A phenylalanine sits between two glycines in a loop of the target, a polyhydroxyalkanoate synthesis regulator, and its ring is the landmark of an otherwise mostly helical site. The binder is a 90-residue minibinder with three helices. All structures and outcomes here are computed predictions, and none has been tested experimentally.

Target sequence: MVTDFINKVINLGFGALLITKENIEEVIDDMVKKGEIKKEEAKAQANELFKKVLSSKQELESKIEKIVENALHKLDIPTRKELQQMQKKLDEIIKRMEAREDQT

Starting binder: SNEEIEKAFEEFIQKAFKLAVEKIAEEYKELGGDIKKMLEVYERVEEILYVAIEVALLVKIFAQAGLLSLEEAKELFEKILKKQEEELNQ

This is the structural model for those sequences.
Amino acid sequence: MVTDFINKVINLGFGALLITKENIEEVIDDMVKKGEIKKEEAKAQANELFKKVLSSKQELESKIEKIVENALHKLDIPTRKELQQMQKKLDEIIKRMEAREDQT
Amino acid sequence: SNEEIEKAFEEFIQKAFKLAVEKIAEEYKELGGDIKKMLEVYERVEEILYVAIEVALLVKIFAQAGLLSLEEAKELFEKILKKQEEELNQ
């Protein structure tokens, strides 16, 4: 069942999730065996679902970063990019201090 | 309906973002001056959030295709949120 597949994904933990065409095909094949989907439609439906997952994932990923950044800015919390820039500047300062010691 | 499924997914998204932002804010309160540790917090929190949203997207797309009922999708969204919270608190 689709719910059993999704529950398995949740229970295996988030690090084991793979949304692949093959995983979707396995779910669709199970539904063919149970008479919920015609065998001749299985491959086309799995393909369509996989394409929808990919396109929706790309759209969401671009939105997620902006929404999280906006929420953090409202709380006056630096974003990951801002922290990375701060780390880079600190590394540059340390490098200059080490070079100065070598010259003295 | 597809509109009801989309609404349930949007409610999931708001809750998933809230969990992630609250965790980052909690860690920042304790670690704010430690840039390297905060970058590690970001990496962990964002990875957990992206995976939670990816699984929920799978739920939404299957429900919109008629392979899950609205009620089943709502139950799965809640399970995903619980798992996200557990992963954040490990």
């Amino acid at each position: 069942m689709v719910t059993d597949f999704i529950n398995k994904v949740i229970n295996l933990g988030f690090g084991a999730l793979l949304i692949t065409k093959e995983n979707i095909e396995e779910v669709i094949d199970d539904m063919v065996k149970k008479g919920e989907i015609k065998k001749e439609e299985a491959k086309a439906q799995a393909n369509e679902l996989f394409k929808k997952v990919l396109s929706s994932k790309q759209e969401l990923e671009s939105k997620i970063e902006k929404i999280v950044e906006n929420a953090l800015h409202k709380l006056d919390i630096p974003t990951r990019k801002e922290l990375q820039q701060m780390q880079k500047k600190l590394d540059e300062i340390i490098k200059r201090m080490e070079a100065r010691e070598d010259q003295t | 309906s597809n509109e009801e499924i989309e609404k349930a997914f949007e409610e999931f998204i708001q809750k998933a973002f809230k969990l992630a932002v609250e965790k980052i804010a909690e860690e920042y309160k304790e670690l704010g001056g430690d840039i390297k540790k905060m970058l590690e917090v970001y990496e962990r929190v964002e990875e957990i959030l992206y995976v939670a949203i990816e699984v929920a997207l799978l739920v939404k797309i299957f429900a919109q295709a008629g392979l899950l009922s609205l009620e089943e999708a709502k139950e799965l969204f809640e399970k995903i949120l619980k798992k996200q919270e557990e992963e954040l608190n490990q």

That phenylalanine is target F14, and in the starting model it is met by binder I48, V51, A52 and K83. Binder helix 1 lies along the target from L60 to P78. Helix 2 spans the site, from target R80 and Q87 at one end to target V2 and L49 at the other, while helix 3 covers target T3, I6, N7 and I10. Each variant is one edit to the parent, meaning the best design so far, and is compared with it.

K79Q changes a helix 3 lysine that hydrogen bonds to target N7. The variant ranks about level with the parent, so the lysine stays. Glutamine only grazes target N7 and I10, and the hydrogen bond is gone, which suggests that this bond contributes little.

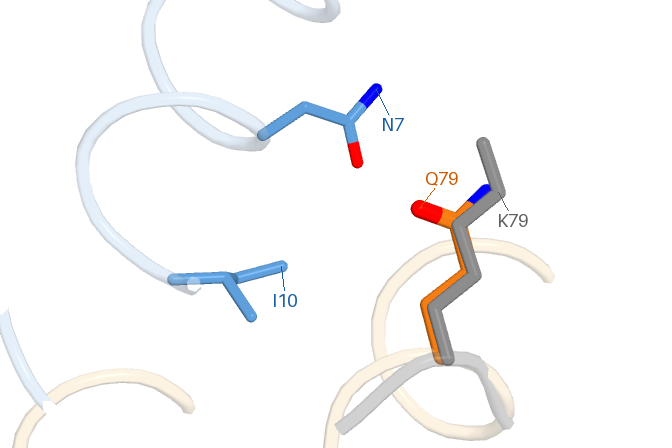
Binder edit K79Q beside target N7 and I10, with the old side chain in gray, the new one in orange and target residues in blue. Dashes in these pictures mark polar contacts in a single prediction; the text follows the consensus of the predictions, so the two can differ.

V51G removes a helix 2 side chain that rests against target F14 and L17. This variant ranks higher and becomes the parent. Glycine itself hardly reaches F14, but binder V55 and I80 now pack against that residue, and binder E87 hydrogen bonds to its backbone. Binder V55 gives up target L17, and binder L68 gives up target T3. Glycine usually costs helix stability, so a plausible reading is that the extra room outweighs that cost by letting the target loop settle against helices 2 and 3 together.

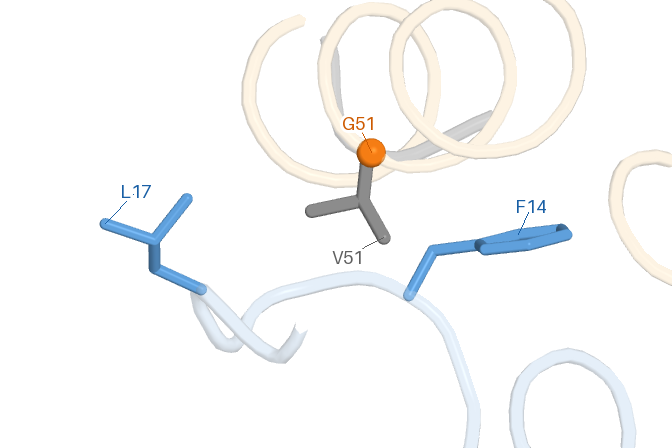
Binder edit V51G with target F14 and L17.

E46D shortens a helix 2 glutamate that both lies against target R80 and forms a salt bridge with it. The result ranks higher, and D46 is carried forward alongside G51. Aspartate keeps the salt bridge without the side-chain packing, and far along the helix binder L58 picks up target I6. The shorter acid may hold the arginine with less flexibility to give up, although the contacts alone do not establish the reason.

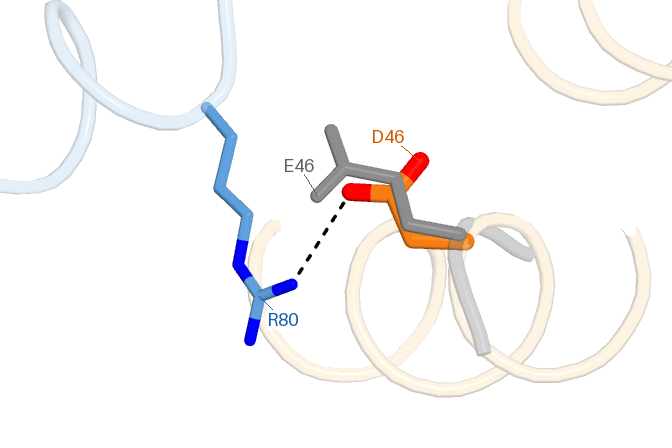
Binder edit E46D opposite target R80.

In I53A, the residue being trimmed is a helix 2 isoleucine in contact with target L60 and I64. Alanine ranks higher here, so this edit joins the parent too. A53 only brushes those residues, but the helix 1 contacts shift: binder E10 forms a salt bridge with target K63, binder I13 meets target I64, and binder V21 meets target V68, while binder F17 lets go of I64. Less bulk probably allows the target helix to sit better against helix 1. Alanine also favors a helix more than isoleucine does, which may contribute.

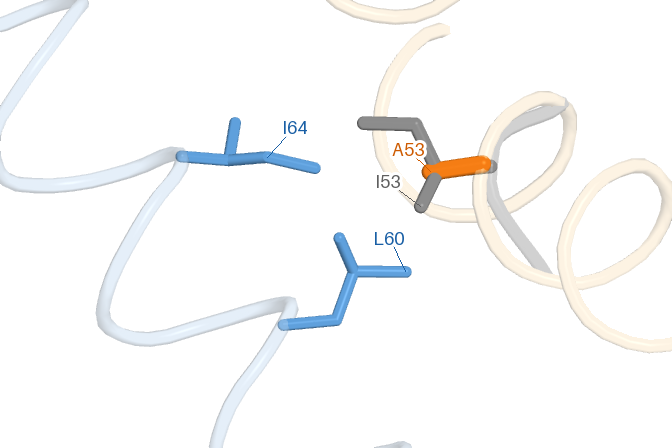
Binder edit I53A with target L60 and I64.

K36Y puts an aromatic ring near the start of helix 2, where lysine leans on target Q87. The ranking is essentially unchanged, and the edit is not kept. Tyrosine retains the Q87 contact and adds a hydrogen bond to target D91. At the edge of the interface, competition from water may leave such a bond worth little.

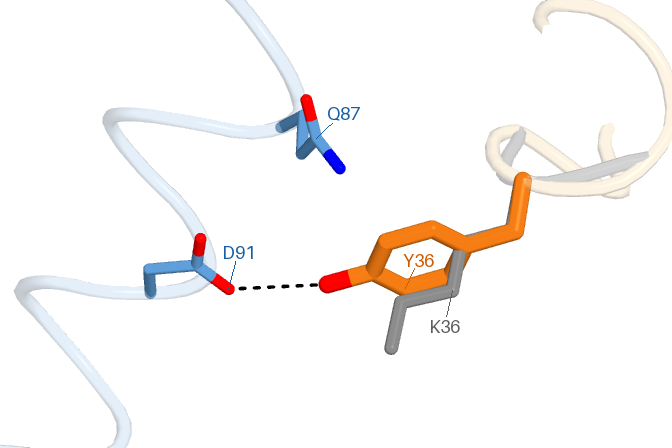
Binder edit K36Y near target Q87 and D91.

Q84W replaces a helix 3 glutamine that only skims target F14. This variant ranks lower than the parent and is dropped. Despite its size, tryptophan also makes just a glancing contact with F14. Elsewhere, target I64 trades binder I13 for F17, reversing part of the shift seen with I53A. A large hydrophobic ring left with little to bury against could be the problem, but the contacts give no clear explanation.

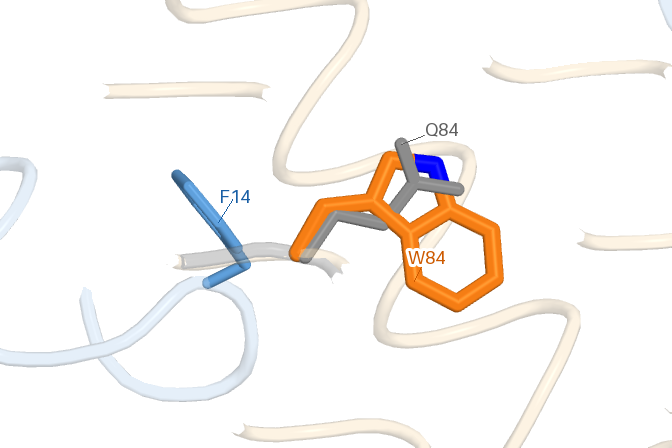
Binder edit Q84W beside target F14.

L39M alters a helix 2 leucine that sits against target L83 and Q84. Variant and parent rank about equally, and leucine remains. Methionine holds both contacts and also reaches target R80. Either hydrophobic side chain seems to cover this patch adequately.

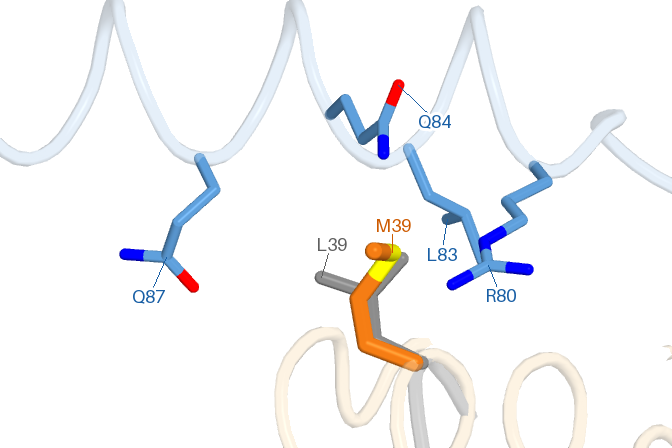
Binder edit L39M among target R80, L83, Q84 and Q87.

L76E introduces a charge in helix 3, where leucine touches target I6. It makes no real difference to the ranking, so the parent stands. Glutamate still contacts I6, though binder L58 loses its own contact with that residue. Presumably the glutamate's methylene groups supply the packing while its carboxylate stays in water.

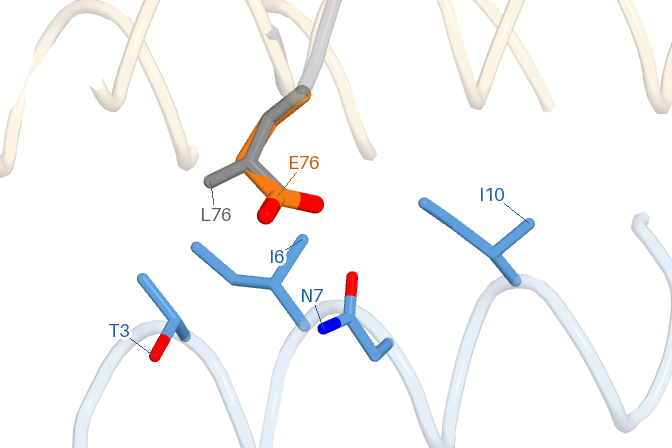
Binder edit L76E with target T3, I6, N7 and I10.

E72P swaps a glutamate that rests on target T3 for proline. The variant ranks much like the parent and is set aside. Proline makes only slight contact with T3, while binder L76 gains contact with that threonine and binder L67 reaches target I37. Position 72 is near the start of helix 3, where proline tends to be less disruptive than in mid-helix, which may explain the tolerance.

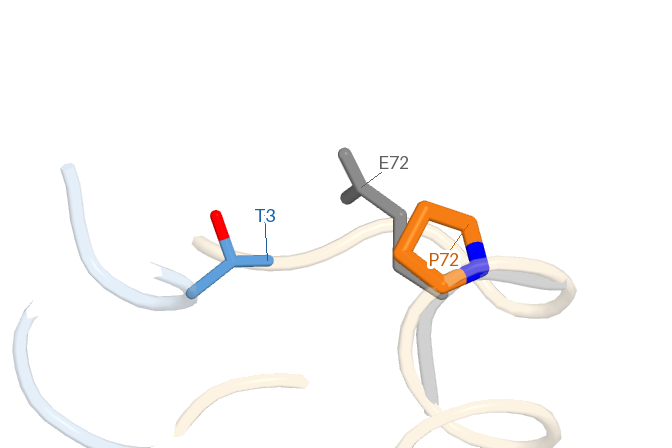
Binder edit E72P next to target T3.

E54T changes a helix 2 glutamate that packs against target I19 and K57 and forms a salt bridge with the lysine. The rank holds steady, and E54 is retained. Threonine touches target L17 and K57 with no salt bridge, and binder L58 gains target V53 while losing target F5. The charge pair appears dispensable, or else the new packing makes up for it.

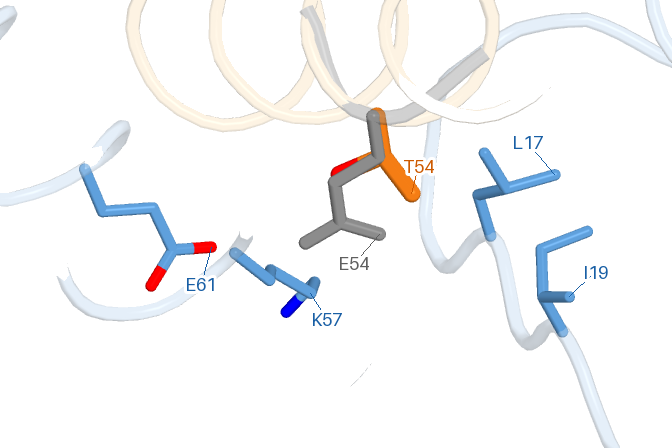
Binder edit E54T with target L17, I19, K57 and E61.

K83G strips away a helix 3 side chain that lies across target I10 and F14. This one ranks neither higher nor lower to any clear degree, and it is not carried forward. Glycine scarcely touches either residue. Among other shifts, binder I48 gains target F14 and binder I80 loses target I10, so gains and losses may cancel. Making room near F14 evidently does not pay at every position.

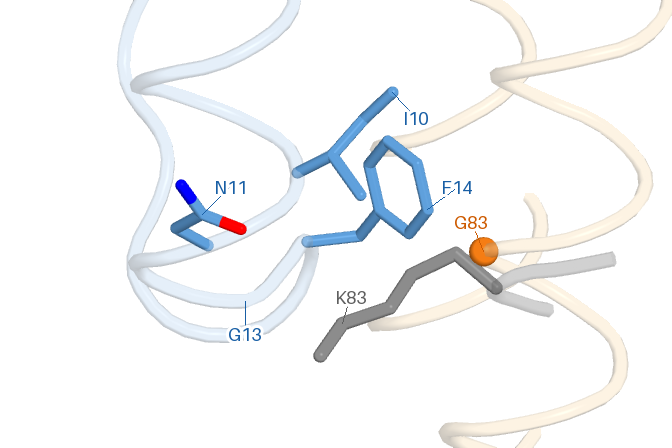
Binder edit K83G near target I10, N11, G13 and F14.

E54M returns to the glutamate that contacts target I19 and pairs with target K57, this time with a long nonpolar replacement. Again the ranking barely moves, leaving the parent as it is. Methionine keeps only the packing against K57, while binder L57 loses that lysine and binder I13 loses target I64. With threonine and methionine both tolerated, the simpler inference is that position 54 does not need its salt bridge.

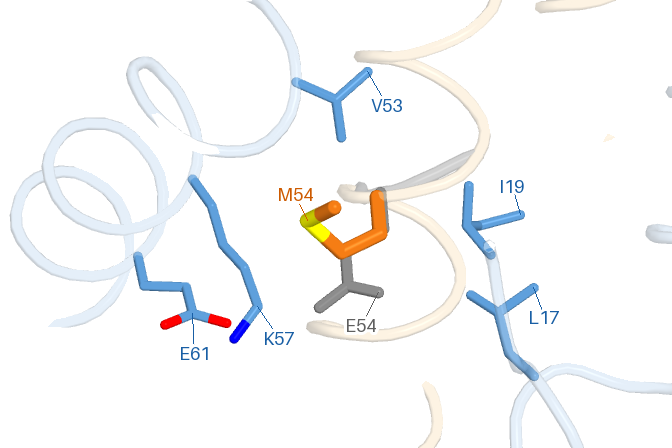
Binder edit E54M with target L17, I19, V53, K57 and E61.

L57M edits a helix 2 leucine nestled against target S56, K57 and L60. The variant ranks on a par with the parent, which keeps its leucine. Methionine preserves those contacts and adds target V53. Binder A53 gains target L60, but binder I13 loses both L60 and I64, so the packing looks redistributed rather than improved.

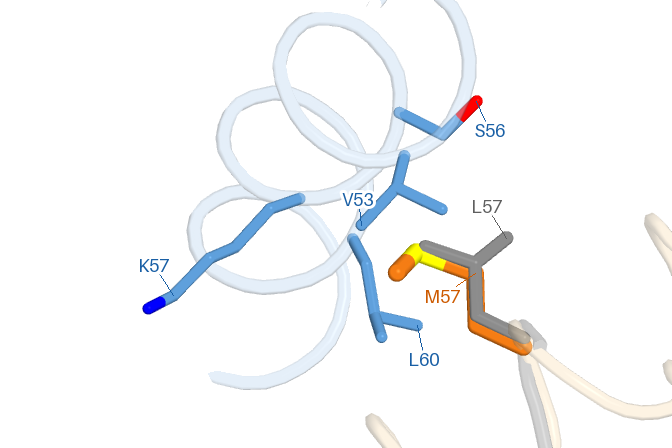
Binder edit L57M among target V53, S56, K57 and L60.

E87I replaces the helix 3 glutamate that touches target G13 and F14 and hydrogen bonds to the F14 backbone. No meaningful change in rank follows, and the edit is left out. Isoleucine covers the same residues without the hydrogen bond, while binder K83 gains target N11 and binder E47 loses target G15. That bond first appeared with V51G, and this result suggests it is not the main reason that edit helps.

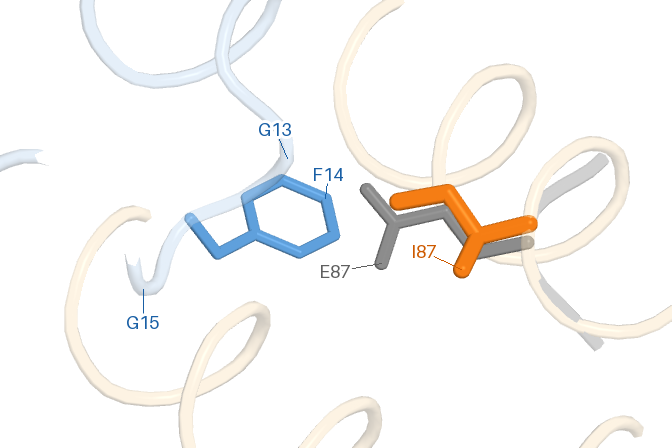
Binder edit E87I beside target G13, F14 and G15.

E72D shortens the glutamate lying against target T3 while keeping its charge. It ranks about the same, so E72 stays. Aspartate still contacts T3, and binder I13 loses target I64. Since proline is also accepted here, the position seems to ask little of its side chain.

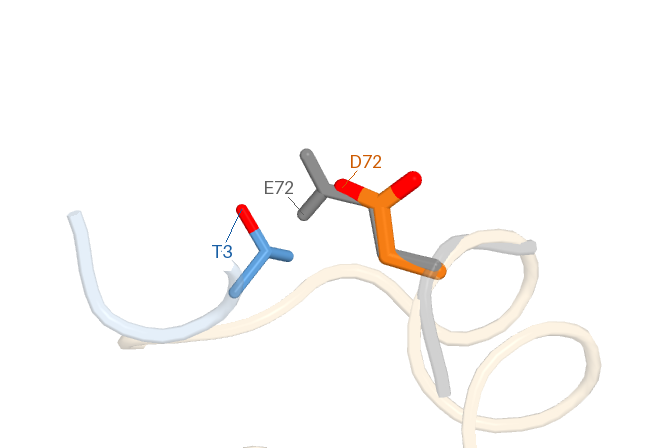
Binder edit E72D next to target T3.

K79E reverses the charge of the lysine that hydrogen bonds to target N7. The variant ends up ranking alongside the parent and is not adopted. Glutamate loses the bond and only grazes target I10, and the contact between binder I13 and target I64 drops out again. Together with K79Q, this implies that neither the positive charge nor the bond to N7 matters much.

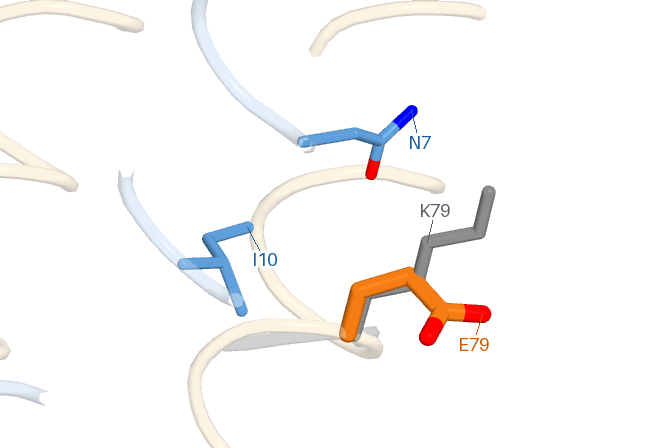
Binder edit K79E with target N7 and I10.

The best design overall carries V51G, E46D and I53A, all in helix 2. It ranks far higher than the starting binder, and its interface is predicted with confidence.

Final binder: SNEEIEKAFEEFIQKAFKLAVEKIAEEYKELGGDIKKMLEVYERVDEILYGAAEVALLVKIFAQAGLLSLEEAKELFEKILKKQEEELNQ

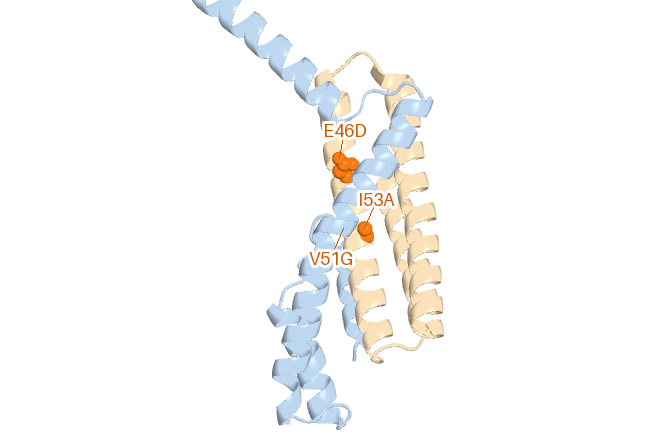
The whole final complex, with the target in pale blue, the binder in pale orange and the edited positions E46D, V51G and I53A as orange spheres.

What the predictions favor against this target is a long hydrophobic face with small residues at particular points in its middle. Glycine at binder position 51 appears to leave room for target F14, which is then surrounded by binder A52, V55, I80, K83 and E87. Alanine at 53 is preferred to isoleucine beside target L60 and I64, and aspartate at 46 is preferred to glutamate as the partner for target R80.

Much of the remaining modelled interface rests on nonpolar and aromatic side chains. Binder F9, I13, F17, V21, I24 and Y28 follow the target from L60 to P78, and binder Y42 packs among target L72, T79, R80 and L83 while hydrogen bonding to the P78 backbone. Binder L58, V59, I61 and F62 cover the region around target V2, I6 and V53. These positions are never edited, so their importance is inferred from contacts alone.

Leucine and methionine serve about equally at binder positions 39 and 57, and positions 36, 54, 72, 76, 79, 83 and 87 tolerate the single replacements tried, with no predicted gain. The predictions argue against restoring the branched side chains at 51 and 53, against tryptophan at 84, and against assuming that an extra hydrogen bond at the rim will improve a design.